The target is coenzyme PQQ synthesis protein D (PqqD) from Intrasporangiaceae.

Target sequence: MTVYRIPKGVAFVVPDGEPDPPGVVFLMHVPDGLPQVLQNSAAWIWLSAVEGEPDVADAVAHLVGRAKHEVAADVEVFLADLVGRGLLEEEPSVP

Starting nanobody (VHH), numbered sequentially along the chain: QVQLVESGGGLVQPGRSLRLSCAASGYSLSLFDLAWYRQAPGKQRELVASITYEGGANYADSVKGRFTISRDNGKNTVYLQMNSLKPEDTAVYYCNVTDTGYWGQGTQVTVSS

Modelled complex:
């Protein structure tokens, strides 16, 4: 089980009036980064990960209206992209 | 690393057609909404067409009936078929992954006699 967290130095904002779950997240590497926006599926993947969902792919599958097996590979690839961009951080498993 | 690479631009005469492609690498497009924008010299970048991850398409009024956006998730590619091209369609065309905010570098389309 992979656990994710918000990296130190990343700030986020969810605009007022967003539904639950939100469909928009603004992210920034503080203090000098440019704002980045994640929307819809990308926002859902990031939010599920940082909120500690035990199975991010399953949670996202429900939100997009697909079976988990249809989206799991795509979700995993995008989570890896977020880690590579410094917008998400993997925590090591407990030894 | 994520890349979006547009292709298919060029110089064509009015009334002709072009098909633009945008191929993604580094992650899958299948869960994301996609769009084509264009920017003519001295003008703001404007939305041309968008397509949801479910396949629903939307178009700017200036291109309805002439342009068609499509996606092929198996090839990780979004397309813009541009028919009946006019000089007013001259611009740099950019693909965009709406959900992630990634942009391609653009491909030039020039419609001139």
């Amino acid at each position: 089980m992979t656990v994710y967290r918000i990296p130190k130095g990343v700030a986020f904002v969810v605009p007022d009036g967003e539904p639950d779950p939100p469909g928009v997240v603004f992210l920034m590497h503080v203090p000098d980064g440019l704002p980045q926006v994640l929307q819809n599926s990308a926002a859902w993947i990031w939010l599920s990960a940082v909120e500690g969902e035990p199975d991010v792919a399953d949670a996202v599958a429900h939100l997009v209206g697909r079976a988990k097996h249809e989206v799991a590979a795509d979700v995993e690839v995008f989570l890896a992209d977020l880690v590579g961009r410094g917008l998400l951080e993997e925590e090591p498993s407990v030894p | 690393q994520v890349q979006l690479v547009e292709s298919g631009g060029g110089l064509v005469q009015p009334g002709r057609s072009l098909r633009l492609s945008c191929a993604a690498s580094g992650y899958s497009l299948s869960l994301f909404d996609l769009a084509w924008y264009r920017q003519a010299p001295g003008k703001q970048r404007e939305l041309v067409a968008s397509i949801t991850y479910e396949g629903g398409a939307n178009y700017a009024d200036s291109v309805k009936g002439r342009f068609t956006i499509s996606r092929d998730n198996g090839k990780n590619t979004v397309y813009l078929q541009m028919n009946s091209l006019k000089p007013e369609d001259t611009a740099v065309y950019y693909c965009n992954v709406t959900d992630t905010g990634y942009w391609g570098q653009g491909t030039q389309v020039t419609v001139s006699s």

All structures and outcomes described here are computed, and none is measured.

The first trial makes the substitution D99Q in CDR3. Binder D99 lies against target Q39, pairs with it backbone to backbone, and hydrogen-bonds to the backbone of target S41. When D99Q is introduced into the starting design, the initial baseline, predicted binding is weakened. Q99 trades these contacts for packing against target V37, and binder T98 loses its bond to target Q39. The short, charged aspartate probably anchors the loop in a way that glutamine cannot.

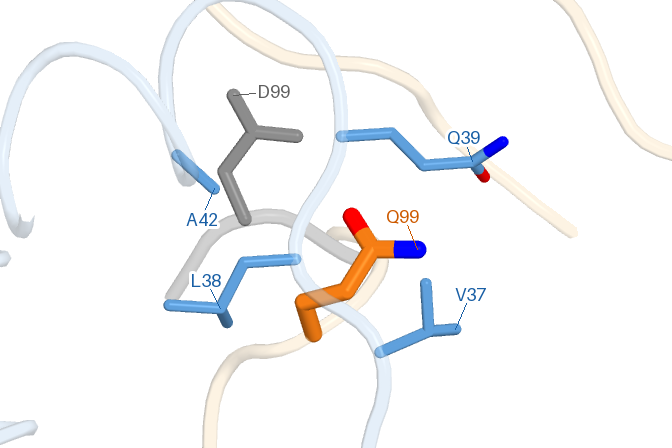
D99Q, with the old binder laid onto the new pose, showing the old side chain in gray, the new one in orange and target V37, L38, Q39 and A42 in blue. These views use one predicted model apiece and draw its polar contacts as dashes; the text counts only contacts that most of the models share.

Trial 2 tests Y27R+S30V+L31Q+D99E. Alongside the D99 contacts, binder Y27 grazes target V77 and F78, S30 hydrogen-bonds to target D74, and L31 meets target S41, V71 and D74. What the combination produces is far weaker predicted binding. No reliable pose emerges, so the cause is unclear, although making L31 polar and lengthening D99 are both plausible liabilities.

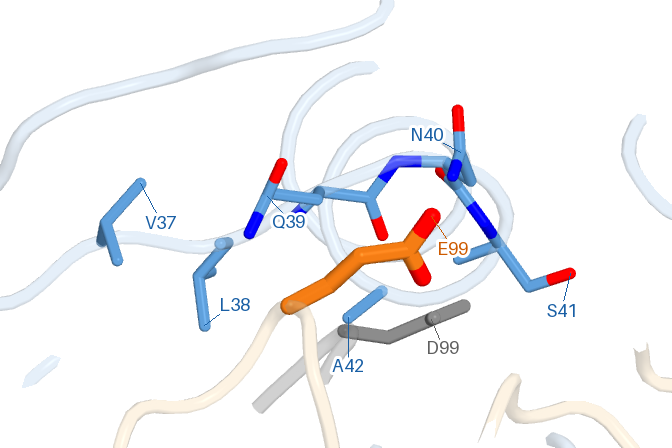
D99E beside target V37 to A42, with the variant laid onto the baseline pose.

Trial 3 applies S30L to the CDR1 serine that bonds to target D74. As a variant of the baseline, S30L is predicted to be a weaker binder. L30 rests against target E70, the pose shifts, and binder S28 and L31 stop packing against target D74, although S28 gains a backbone bond to it. In this setting, the new contacts apparently do not repay the loss of the serine's bond.

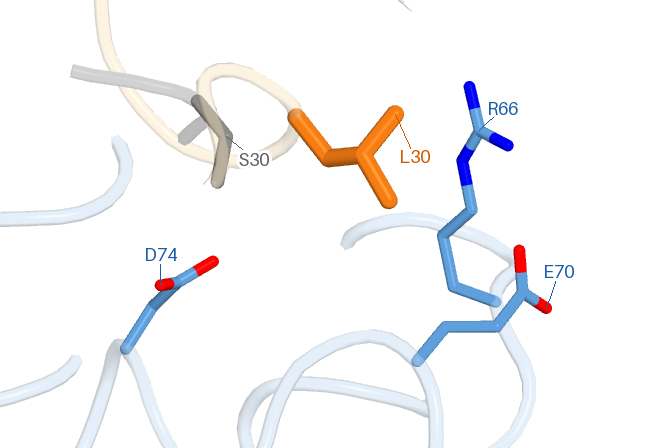
S30L with target R66, E70 and D74.

Trial 4 combines S28F+L31R+D99N+G101N. Binder S28 bonds to target D74, L31 sits against target V71 and D74, D99 holds target Q39 and S41, and G101 brushes target V37. Carrying these substitutions, the binder is greatly impaired in predicted binding. It cannot be placed with confidence. A charge at position 31 or the lost carboxylate at 99 could contribute, but neither is isolated.

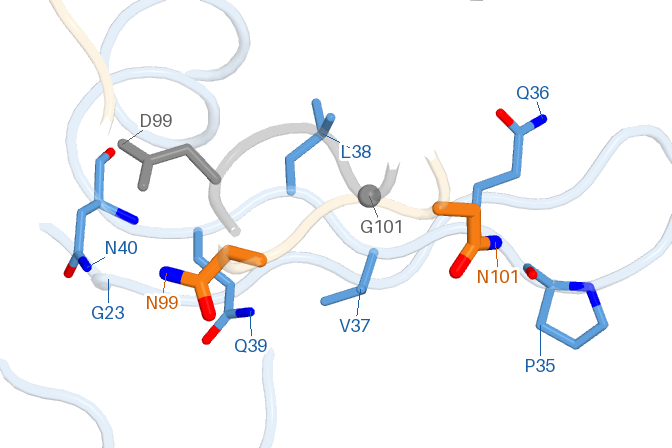
D99N and G101N near target P35 to N40, superposed on the baseline pose.

Trial 5 tests L34M, at a binder position with no steady target contact. When it enters the baseline, modelled binding is weakened. M34 makes no steady contact either, while binder L31 gains packing with target V64 and D33 a bond to target N40. These gains do not explain the decline.

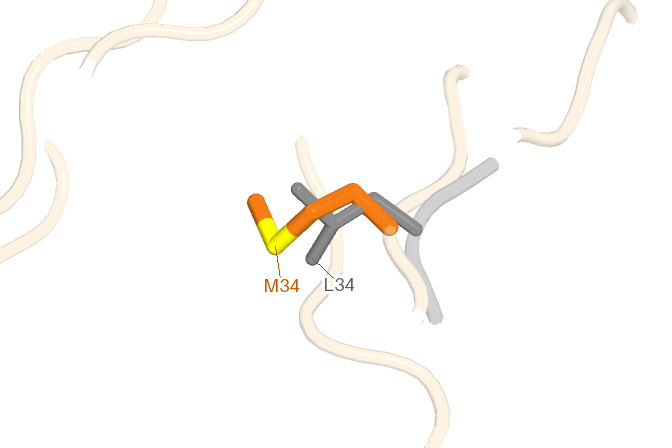
L34M, with no target residue close enough to be drawn.

Trial 6 introduces G26F+S28N+D99S+Y102D. Binder G26 skims target V77, while S28 bonds to target D74, D99 to target Q39 and S41, and Y102 to target D81 and R85. What this set produces is much weaker computed binding, with no dependable pose. An aspartate at 102 might be repelled by target D81, though the other substitutions could matter as much.

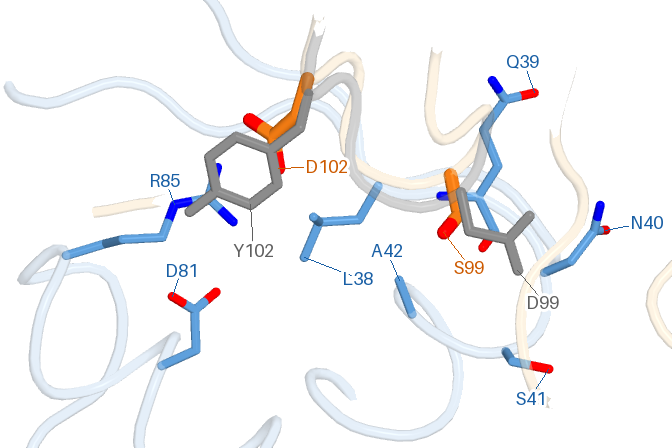
D99S and Y102D on the baseline pose, with target residues including Q39, S41, D81 and R85.

Trial 7 makes T100Y, replacing a CDR3 threonine that lies against target F78. The variant is predicted to be a weaker binder than the baseline. Y100 reaches target A42 as well as F78, but binder Y102 loses both its bond and its packing with target R85. That loss may outweigh the added contact.

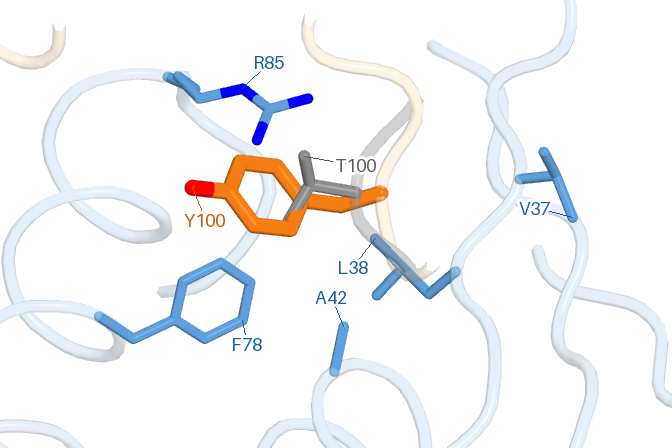
T100Y with target V37, L38, A42, F78 and R85.

Trial 8 tests D33F+Y53F+T98Y. Binder D33 lightly touches target N40, Y53 lies against target V64 and R66 and bonds to the V64 backbone, and T98 makes a backbone bond to target Q39. Carrying all three, the binder is severely impaired in predicted binding. Its placement is uncertain, and crowding by the added rings at 33 and 98 is only one possible cause.

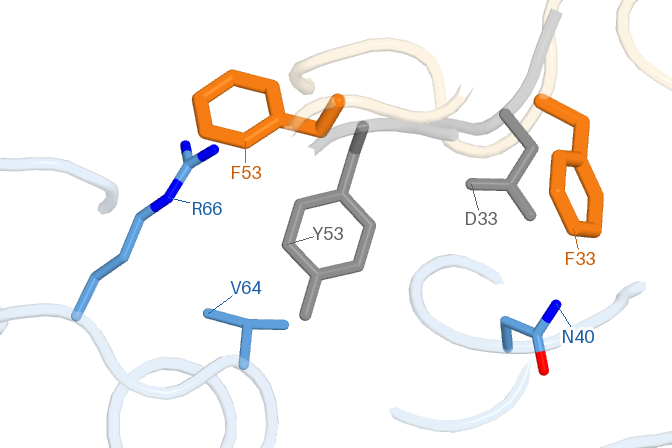
Y53F and D33F near target N40, V64 and R66, superposed on the baseline pose.

Trial 9 introduces F32L+D33N+E54D+T100F. Binder F32 contacts target S41, A42 and F78, T100 also meets F78, D33 grazes target N40, and E54 has no steady partner. When these substitutions enter the baseline, predicted binding is improved, and the variant becomes the new baseline. F100 nestles against target A42, F78 and L82 and makes a backbone bond to target R85. L32 keeps only the F78 contact, while N33 and D54 remain peripheral. Elsewhere, binder D99 adds a bond to target S41 and S30 gains a backbone bond to target R66. The phenyl ring probably covers the hydrophobic patch more fully than threonine, with the smaller L32 perhaps making room, but this trial cannot apportion the gain.

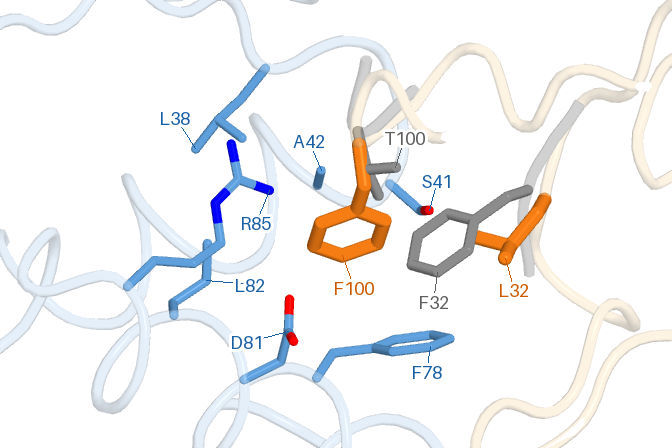
T100F and F32L with target residues including A42, F78, L82 and R85.

Trial 10 applies S28R+Y53E+D99N+Y102F to this baseline. Binder S28 now only skims target D74 and F78, Y53 rests on target V64, D99 bonds to target Q39 and S41, and Y102 bonds to target D81. What results is far weaker predicted binding, without a trustworthy pose. Removing the D99 charge and the Y102 hydroxyl may undermine polar contacts on both sides of F100.

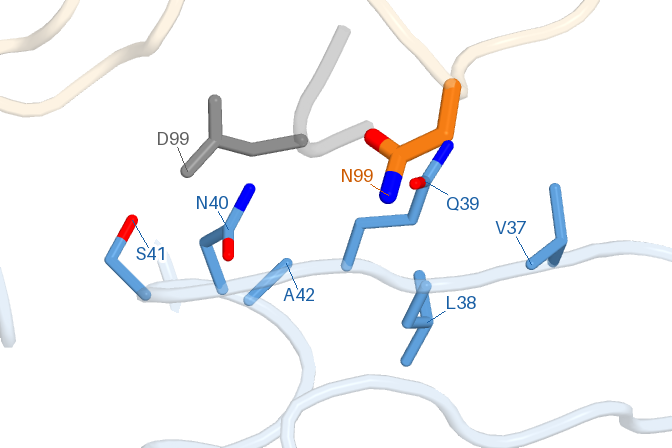
D99N beside target V37 to A42, with the variant laid onto the baseline pose.

Trial 11 tests G26P+Y27L+Y53I+Y102E. Binder G26 brushes target V77, and the three tyrosines contact target F78, V64 and D81, respectively. As a variant of the baseline, this design is expected to be a much weaker binder. No convincing complex is obtained. Proline may distort CDR1, and glutamate would bring a negative charge close to target D81.

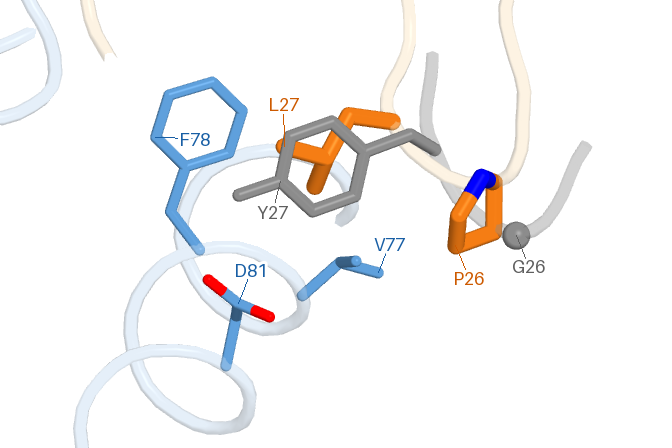
Y27L and G26P with target V77, F78 and D81.

Trial 12 makes L32F+N33D+T98I+F100T, which restores three starting residues. Binder L32 and F100 share target F78, with F100 also reaching target A42, L82 and R85, while N33 and T98 lightly touch target N40 and Q39. Carrying this set, the binder is impaired in modelled binding. In a shifted pose, F32 meets target S41, I45 and F78, and D33 bonds to target N40. However, T100 retains only F78, I98 has no steady contact, and D99 loses its backbone pairing with target Q39. A looser CDR3 is a likely explanation.

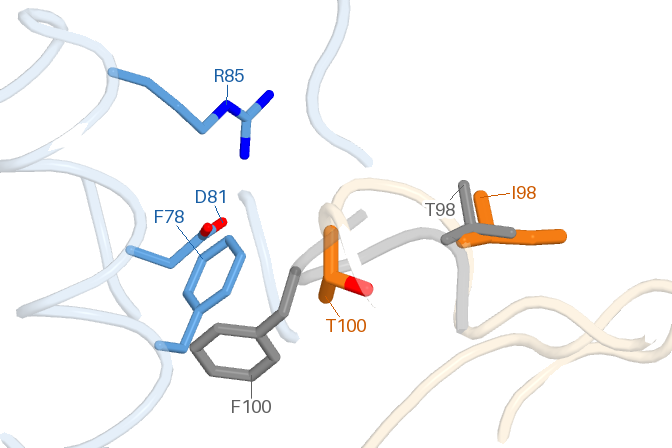
F100T and T98I with target F78, D81 and R85, the old binder being laid onto the new pose.

Trial 13 tests Y27V+L32K+F100L, changing three binder residues that all lie against target F78. When they are introduced, predicted binding is sharply weakened, and the pose is unresolved. Shrinking two aromatic side chains and adding a charge probably suits this nonpolar surface poorly.

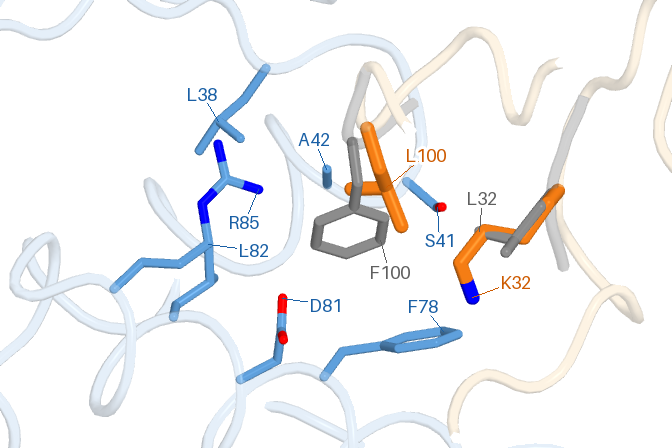
F100L and L32K on the baseline pose, with target residues including A42, F78 and L82.

Trial 14 introduces L31T+L32I+N33L. Binder L31 sits among target V64, R66 and V71, L32 meets target F78, and N33 grazes target N40. What these substitutions produce is far weaker computed binding, with no reliable placement. Threonine and isoleucine branch close to the backbone and may fit less well than the leucines, although their effects cannot be separated from that of N33L.

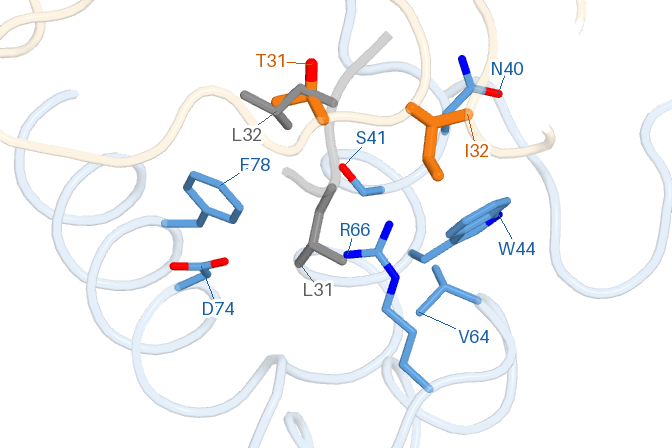
L31T and L32I on the baseline pose, with target residues including S41, V64, R66 and F78.

Trial 15 tests F100T alone, removing the ring that contacts target A42, F78 and L82. The variant is predicted to be a far weaker binder than the baseline and has no credible pose. This isolates F100 as important in the current design, probably for its hydrophobic coverage. The same substitution accompanies a smaller decline in trial 12, suggesting that another change there, perhaps the ring restored at 32, partly compensates.

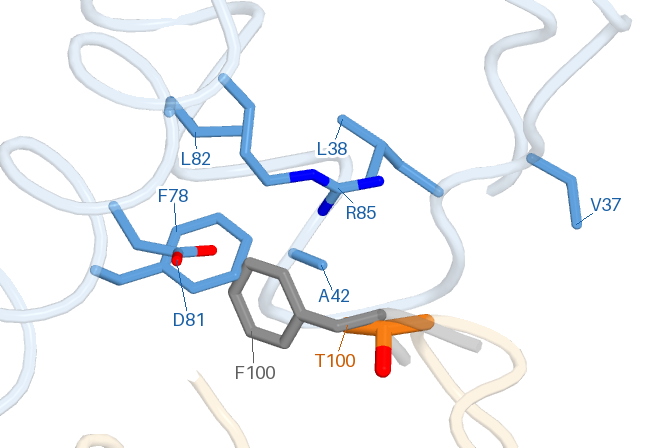
F100T with target residues including A42, F78, L82 and R85.

Trial 16 returns to S30L. In this baseline, binder S30 makes a backbone bond to target R66 and no longer bonds to target D74. Carrying S30L, the binder is improved in predicted binding and becomes the baseline. L30 lies along target R66 and E70, presumably against their aliphatic portions, while binder L31 gives up its R66 contact. The contrast with trial 3 suggests that leucine pays off once the serine's bond to D74 is no longer there to lose.

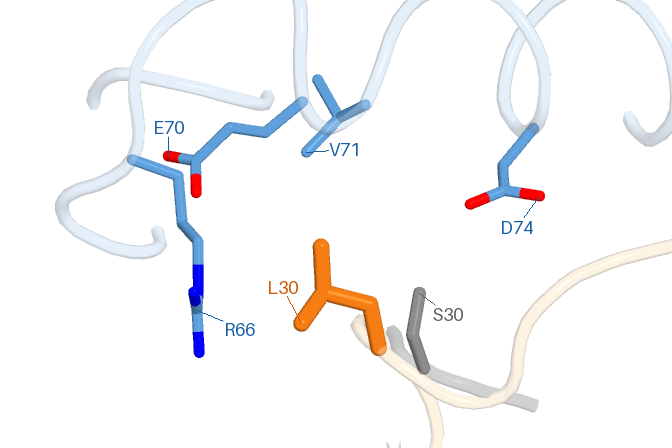
S30L with target R66, E70, V71 and D74.

Trial 17 combines L29I+Y53V+T98I. Binder L29 has no steady target contact, Y53 rests on target V64, and T98 skims target Q39. When the three are introduced, predicted binding is improved, and all are retained. I98 packs against target Q39, whereas neither I29 nor V53 steadily touches the target. The new packing may contribute, but it is not isolated, and I98 makes no such contact in the shifted pose of trial 12.

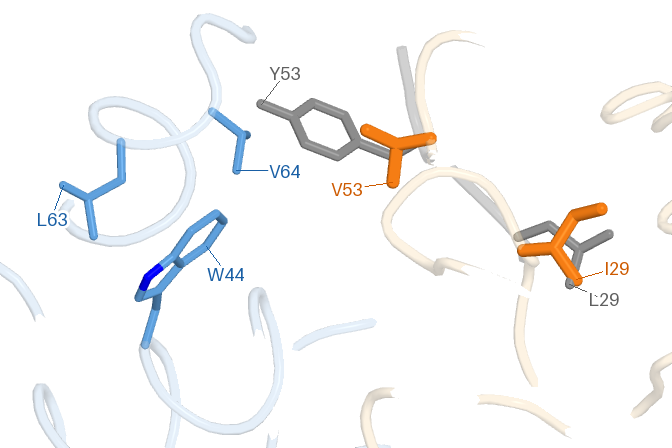
Y53V and L29I with target W44, L63 and V64.

The best design overall is that of trial 17, which carries L29I+S30L+F32L+D33N+Y53V+E54D+T98I+T100F. It is predicted to bind far better than the starting nanobody, and its interface is modelled with confidence.

Final sequence: QVQLVESGGGLVQPGRSLRLSCAASGYSILLLNLAWYRQAPGKQRELVASITVDGGANYADSVKGRFTISRDNGKNTVYLQMNSLKPEDTAVYYCNVIDFGYWGQGTQVTVSS

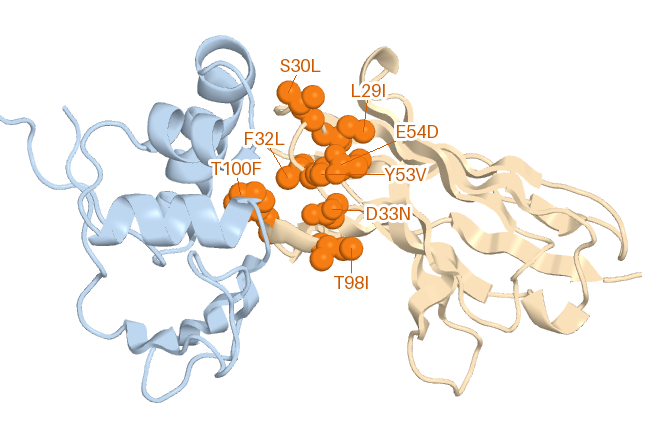
The whole final complex, with the target in pale blue, the binder in pale orange and the side chains that differ from the start as orange spheres.

The predictions favor a binder that covers the helical surface at target A42, F78 and L82 with nonpolar side chains. Phenylalanine at binder position 100 has the most direct support, and Y27 and L32 join it around target F78. Tyrosine at 100, tried only alongside F32, does not help. A second hydrophobic contact places binder L31 against target V64 and V71. Leucine at 30 extends it to target R66 and E70, but is favored only in the background where S30 has already let go of target D74.

The favored polar contacts come from binder D99, bonded to target Q39 and S41, from S28, bonded to target D74, and from Y102, bonded to target D81. Every variant that replaces one of these fares worse, although only D99 is tested singly. Isoleucine at 98 adds packing beside D99, and the tyrosine at 53 appears dispensable in the final context.

The predictions argue against threonine in place of F100, glutamine at 99 and methionine at 34. On the less direct evidence of combined substitutions, they also disfavor polar or charged side chains at 31 and 32 and acidic ones at 102.